# Mutational analysis of a minibinder against a bacterial site-specific integrase

The starting design is an acidic, largely helical minibinder of 85 residues that sits against an arginine- and lysine-rich surface of a bacterial site-specific integrase. All structures and outcomes reported here are computed predictions, plausible but untested by experiment.

Target sequence: MASFIPYDKGYRAQVFVRGRRKSASFRTLREAKAWAASMERELGEPEPSRRTVSDLLKRYAEEVSAKKKGARPERLRIAATLRDFPDLAAMRLADVRAPDIAAWRDARARQVKASSVQRDMNWMRNAFTIGRLEWRWIDHNPFEGVRGPGATFSRDRRISPAEVKAMCRALHYRTGQAPETKVQEVALIFLIALRTAMRAGEILSLGRDTIDLQRRVARVPHKMQYLTGRPREIPLLPKAVRLLRIVSDRKQCFTITSASLDALWRKARDRLQIADLHFHDSRAEALTRLSRRVDVLTLAKISGHADIRQLMTYYRETAQDIAARLSTGIKSSPASSADPAKACASSPVRPAPGRGSPLETRL

Starting binder sequence: MDDFDLEEFYFSFYNSLIYEKGIDINSERSPDLWDLGIDYDLDNPEDAEEFSEEFEEFIEKFPDFLETPEAQEYIEEFREYRRRR

The binder's first two helices meet around target P161. Helix 1 contributes Y10, F11 and Y14 to this nonpolar cluster, and helix 2 adds W34 and I38. Salt bridges surround it: binder E7 pairs with target R169, the binder's loop residue D24 with target R292, and binder D32, D35 and D39 with a basic patch formed by target R195, K239 and R289. Binder helices 1 and 5 also lie against the target helix that carries R72, P73, L76 and R77.

Each variant mutates the running best, initially the starting design, and is compared with it.

## 1. F11->V + W34->D

The modelled interface deteriorates with F11->V + W34->D. In the starting binder, F11 rests on target P161, A162 and K165, while W34 lies against target P161, L194, R195 and R289 and hydrogen-bonds to the I159 backbone. The variant cannot be placed reliably. Both replacements remove nonpolar surface, and the charge of aspartate is probably a poor substitute for the indole ring, even among arginines.

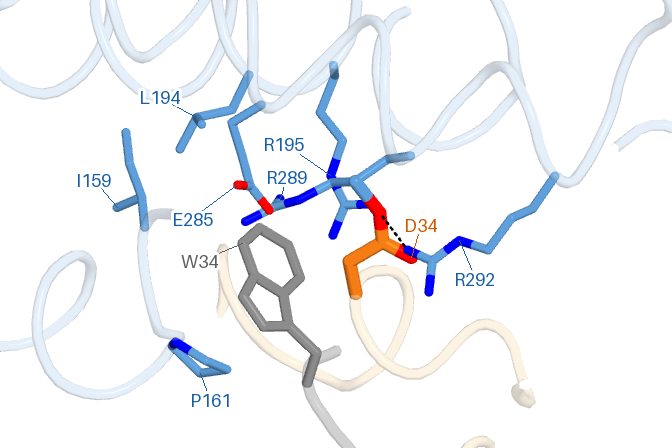
W34->D near target I159, P161, L194, R195 and R289, with the old side chain in gray, the new one in orange and target residues in blue. Here and below, any dashes link polar atoms that lie close in one sampled model; the text follows the consensus of the predictions, so the two can differ.

## 2. E20->K + D35->G

E20->K + D35->G is predicted to be harmful. Binder E20 normally forms a salt bridge with target R77, and binder D35 with target R195, K239 and R289. No dependable arrangement emerges for the variant. Lysine may repel R77, while glycine removes a well-placed charge and may loosen helix 2, but their effects cannot be separated.

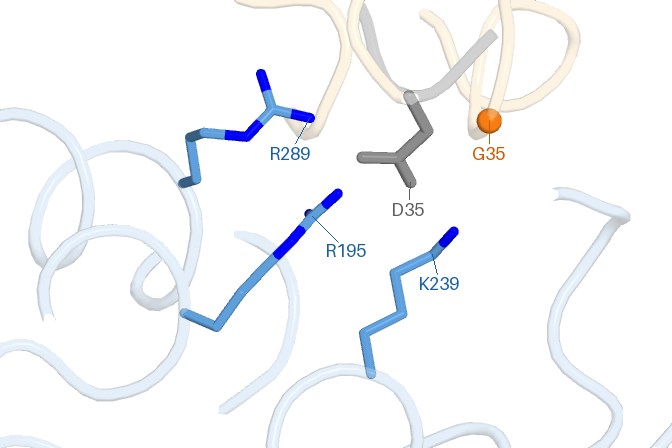
D35->G overlaid on the earlier complex, beside target R195, K239 and R289.

## 3. E54->T

With E54->T the modelled interface improves, and this variant becomes the running best. Neither side chain at this helix 3 position makes a lasting contact with the target. The binder shifts, and its Y19 leaves target R119 while its Y74 and E77 lose their contacts with target R72. These losses do not explain the gain, which may be indirect.

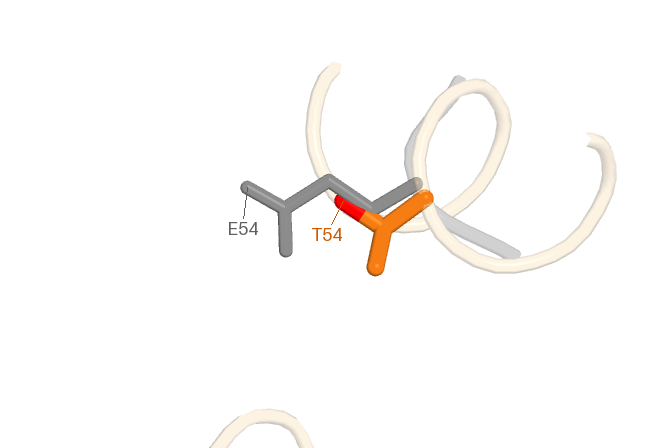
E54->T with the old binder overlaid on the new arrangement and no target residue near enough to draw.

## 4. G37->S + I38->V

The pair G37->S + I38->V is predicted to be severely damaging. In helix 2 of the running best, G37 grazes target P161 and K165, while I38 packs against target P161 and V164 and makes a backbone hydrogen bond to K165. The variant's placement is uncertain. Serine may crowd a close approach, and the shorter valine may leave the nonpolar contact underfilled.

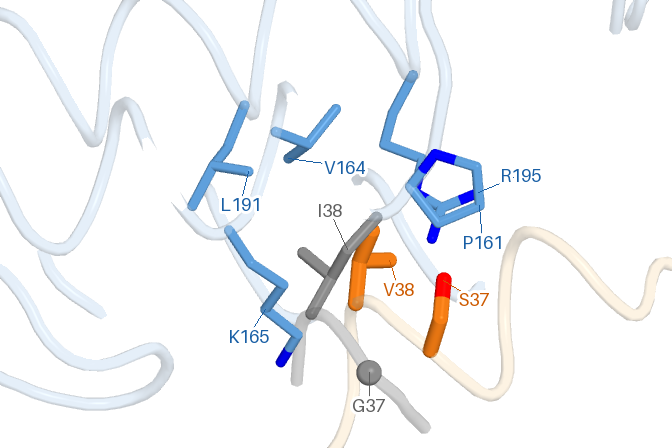
G37->S and I38->V among target P161, V164, K165, L191 and R195.

## 5. Y40->K + F62->L

Y40->K + F62->L makes the modelled interface deteriorate sharply. Both are binder loop residues: Y40 hydrogen-bonds through its backbone to target K165, and F62 has no persistent target contact. Lysine could keep a backbone bond, so these contacts do not explain why the variant lacks a well-defined binding mode. The aromatic rings may support the binder's own fold, or the added positive charge may be unwelcome near K165.

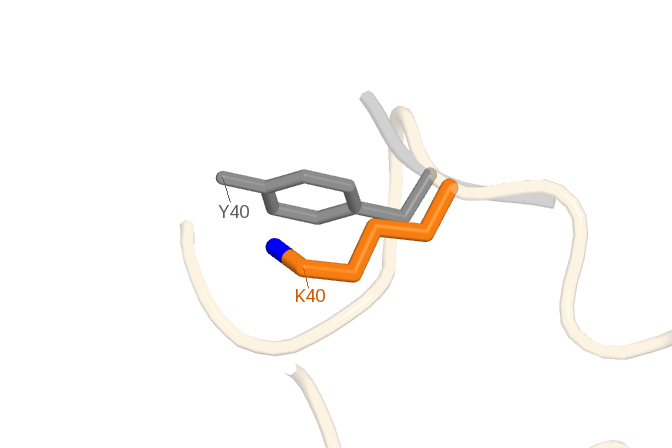
Y40->K overlaid on the earlier complex, with no target residue close enough to show.

## 6. Y14->W + D35->L

Combining Y14->W + D35->L is predicted to be very harmful. Beforehand, binder Y14 touches target P161 and binder D35 pairs with target R195, K239 and R289; afterwards, no contacts can be assigned with confidence. Leucine cannot form those salt bridges, and tryptophan may be too bulky beside P161. Both variants that replace D35 are consistent with a need for its charge, although neither isolates it.

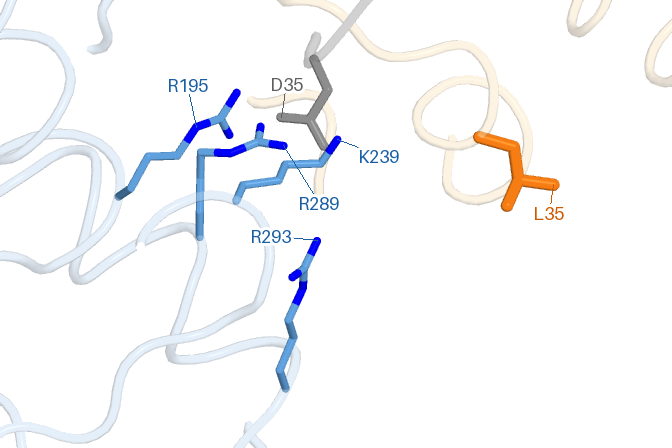
D35->L superposed on the earlier complex, near target R195, K239, R289 and R293.

## 7. I23->P + N26->F

The modelled interface deteriorates markedly with I23->P + N26->F. In the loop between the binder's first two helices, I23 has no stable target contact and N26 only brushes target R292. The variant finds no convincing position, which such sparse contacts do little to explain. Proline may distort the loop, and phenylalanine may suit its polar surroundings poorly.

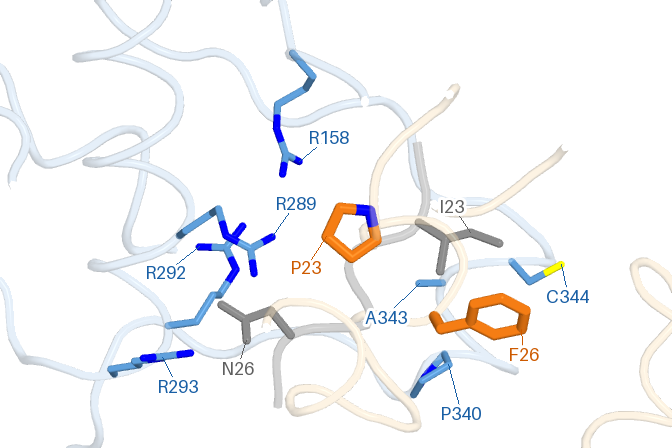
I23->P and N26->F overlaid on the earlier complex, with target residues including R158, R289, R292 and R293.

## 8. E7->D + Y10->L

E7->D + Y10->L is predicted to be damaging. On binder helix 1, E7 forms a salt bridge with target R169 and Y10 leans on target P161. The new contacts are unresolved. Aspartate keeps the charge but may fall short of R169, and leucine lacks the flat aromatic face that often packs well against proline.

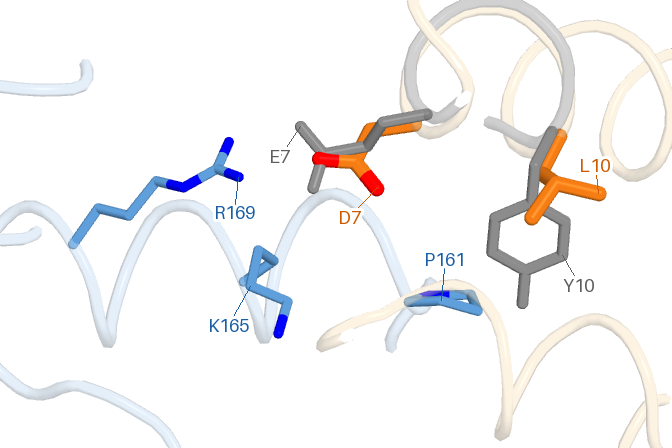
E7->D and Y10->L superposed on the earlier complex, beside target P161, K165 and R169.

## 9. S16->D + G37->I

A large deterioration of the modelled interface follows S16->D + G37->I. Binder S16, on helix 1, has no regular target partner, whereas binder G37 passes close to target P161 and K165. The variant cannot be positioned with confidence. As with serine earlier, a side chain at position 37 may obstruct helix 2, although each substitution comes with a second mutation.

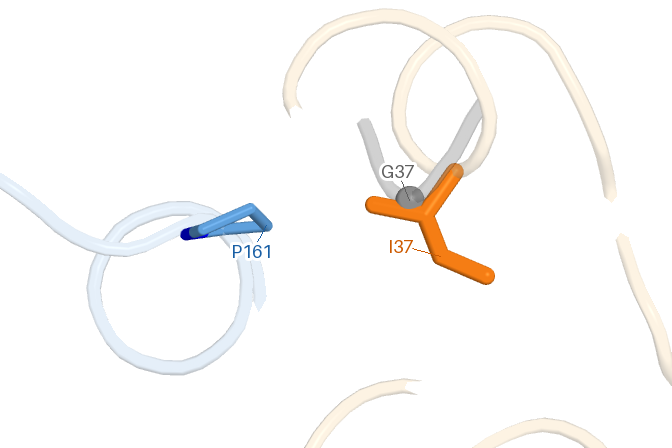
G37->I overlaid on the earlier complex, next to target P161.

## 10. N26->T

On its own, N26->T is predicted to be harmful. The binder's asparagine makes only glancing contact with target R292, yet with threonine the complex is poorly defined. Because threonine is also small and polar, the loop may depend specifically on the amide group or backbone preferences of asparagine.

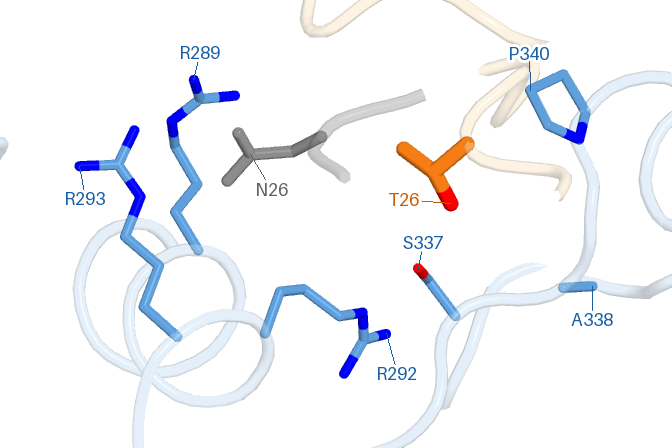
N26->T superposed on the earlier complex, with target residues including R289, R292 and R293.

## 11. I38->L

The single mutation I38->L is predicted to be highly damaging. Binder I38 fits against target P161 and V164, and no trustworthy placement is found with leucine. The two side chains match in size and are similarly hydrophobic, so the site probably selects for the shape of isoleucine. That reading also fits the earlier variant containing valine.

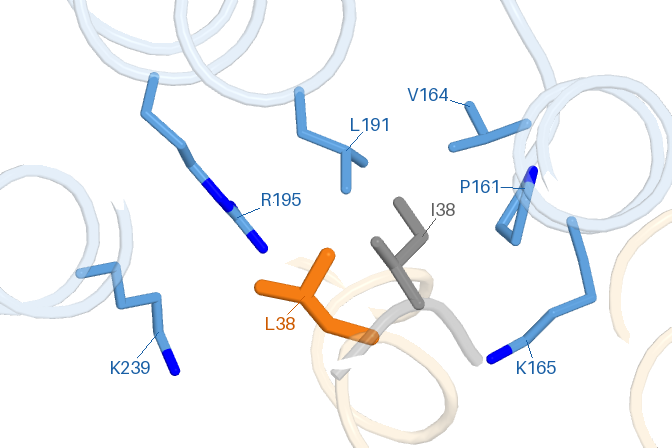
I38->L overlaid on the earlier complex, among target P161, V164, K165, L191, R195 and K239.

## 12. F11->L + P31->S

With F11->L + P31->S the modelled interface improves greatly, and both mutations join E54->T in the running best. The binder adopts a different placement. Its L11 keeps the packing of F11 on target P161 and A162, though not on K165. In binder helix 2, S31 hydrogen-bonds to target R289, where P31 had no lasting contact.

Leucine may preserve nonpolar reach that the valine of variant 1 lacks, while serine adds a polar partner and lifts the backbone constraint of proline. Neither mutation can be credited alone.

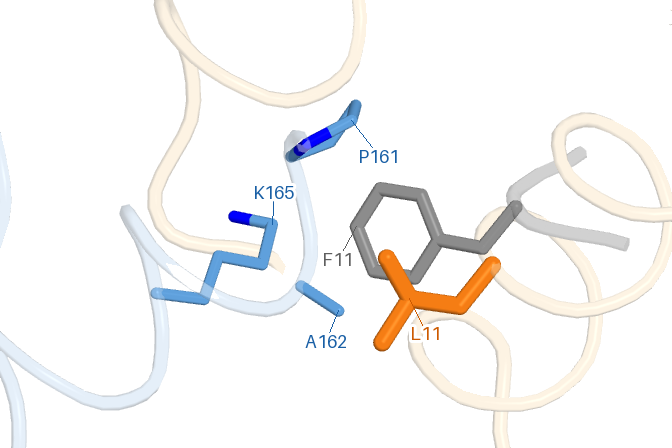
F11->L beside target P161, A162 and K165.

## 13. N26->W + D64->E

N26->W + D64->E is predicted to be strongly harmful. In the running best, binder N26 now hydrogen-bonds to target R158 and rests against R292, while binder D64, on helix 4, has no consistent target contact. The variant has no reliable binding mode. Loss of the asparagine is the likelier cause, given the other substitutions at position 26, but D64->E may contribute.

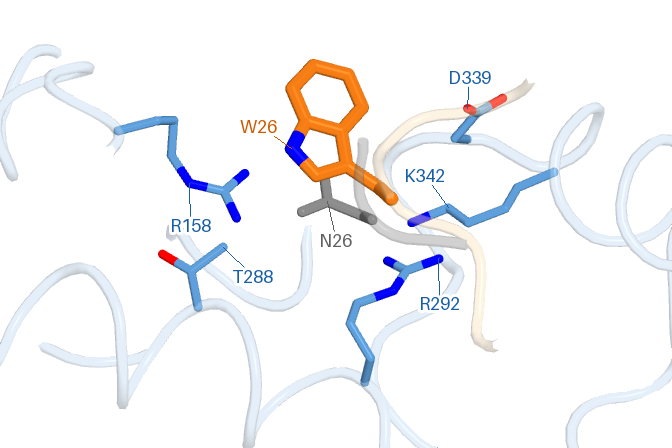
N26->W superposed on the earlier complex, with target residues including R158, T288 and R292.

## 14. E8->D + S16->F

E8->D + S16->F is predicted to be advantageous, and both mutations are carried forward. Neither of these helix 1 positions previously held a steady target contact. Binder D8 now lies against target K69 and hydrogen-bonds to the G70 backbone, and binder F16 packs against target P73. As the binder shifts, its E7 and L11 reach target K69 and L11 also meets K165, while binder W34 loses its packing on target R195.

A short acid beside a lysine-bearing loop and an aromatic ring on proline plausibly secure helix 1, though their separate contributions are unknown.

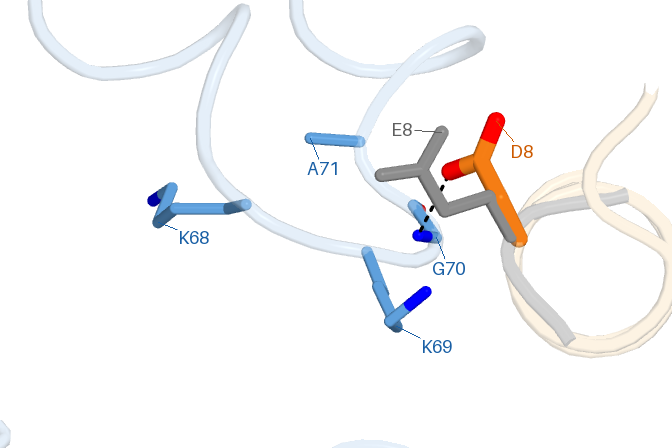
E8->D near target K68, K69, G70 and A71, with the old binder overlaid on the new arrangement.

## 15. E28->Y

The modelled interface deteriorates steeply with E28->Y. Neither glutamate nor tyrosine at this helix 2 position holds a contact with the target. The binder nevertheless shifts, and its E7, D8 and L11 all lose their packing on target K69. That loss may account for the result, but the local contacts do not show how the mutation causes it.

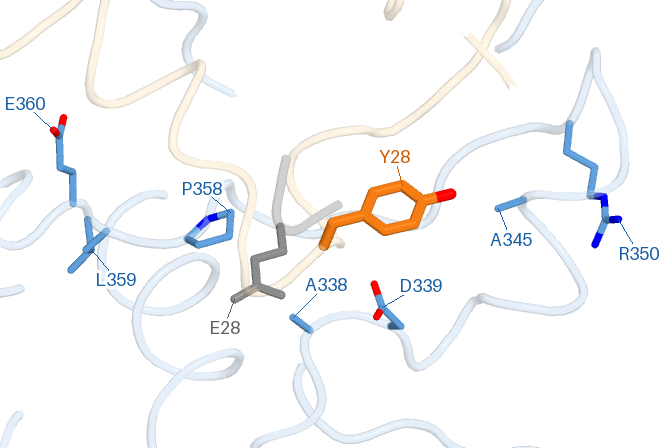
E28->Y with target residues including A338, D339, A345 and R350.

## 16. L11->M + D24->R

L11->M + D24->R is predicted to be very damaging. Binder L11 nestles among target K69, P161, A162 and K165, whereas the binder's loop residue D24 no longer has a stable target partner. The variant's position is uncertain. Flexible methionine may fill the leucine's space less well, and arginine may be repelled by the basic target surface.

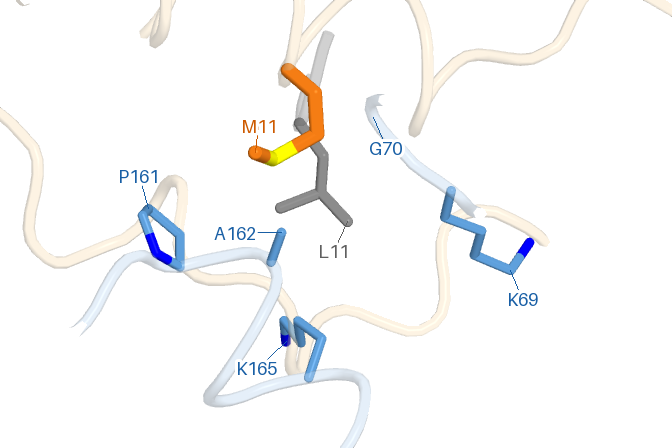
L11->M overlaid on the earlier complex, among target K69, G70, P161, A162 and K165.

## Final design

The best design overall is variant 14, which carries E8->D + F11->L + S16->F + P31->S + E54->T. Its modelled interface is greatly improved over the starting one and is predicted with confidence.

Final binder sequence: MDDFDLEDFYLSFYNFLIYEKGIDINSERSSDLWDLGIDYDLDNPEDAEEFSETFEEFIEKFPDFLETPEAQEYIEEFREYRRRR

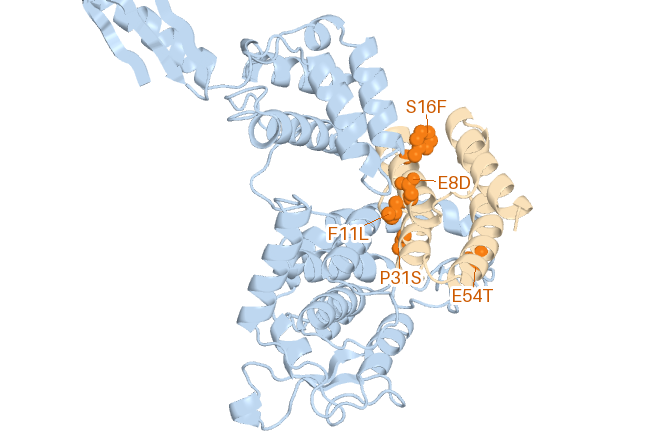
The whole final complex, with the target in pale blue, the binder in pale orange and side chains that differ from the start as orange spheres.

## What the target wants from a binder

The predictions favor a closely fitted nonpolar cluster around target P161, built from binder Y10, L11, Y14, W34 and I38. The clearest preference is for isoleucine at position 38, where even leucine is predicted to be very harmful. Support for aromatic rings at 10, 14 and 34, leucine at 11 and glycine at 37 comes from contacts and paired mutations, and is less certain.

Around this cluster, the predictions favor acidic and small polar side chains. Binder D35 and D39 face the basic patch at target R195, E7 and D43 pair with target R169, and E73 and E77 with target R72. Binder N26 and S31 hydrogen-bond to target R158 and R289, respectively. On binder helix 1, the favored combination is a short acid at 8 beside target K69 and G70 with an aromatic ring at 16 on target P73.

The predictions argue against reshaping binder I38, replacing N26 or putting tyrosine at 28 and, more tentatively, against enlarging G37, removing W34 or D35, or adding positive charge. Positions without direct contacts cannot be assumed harmless, since single mutations at binder 28 and 54 move the modelled interface in opposite directions.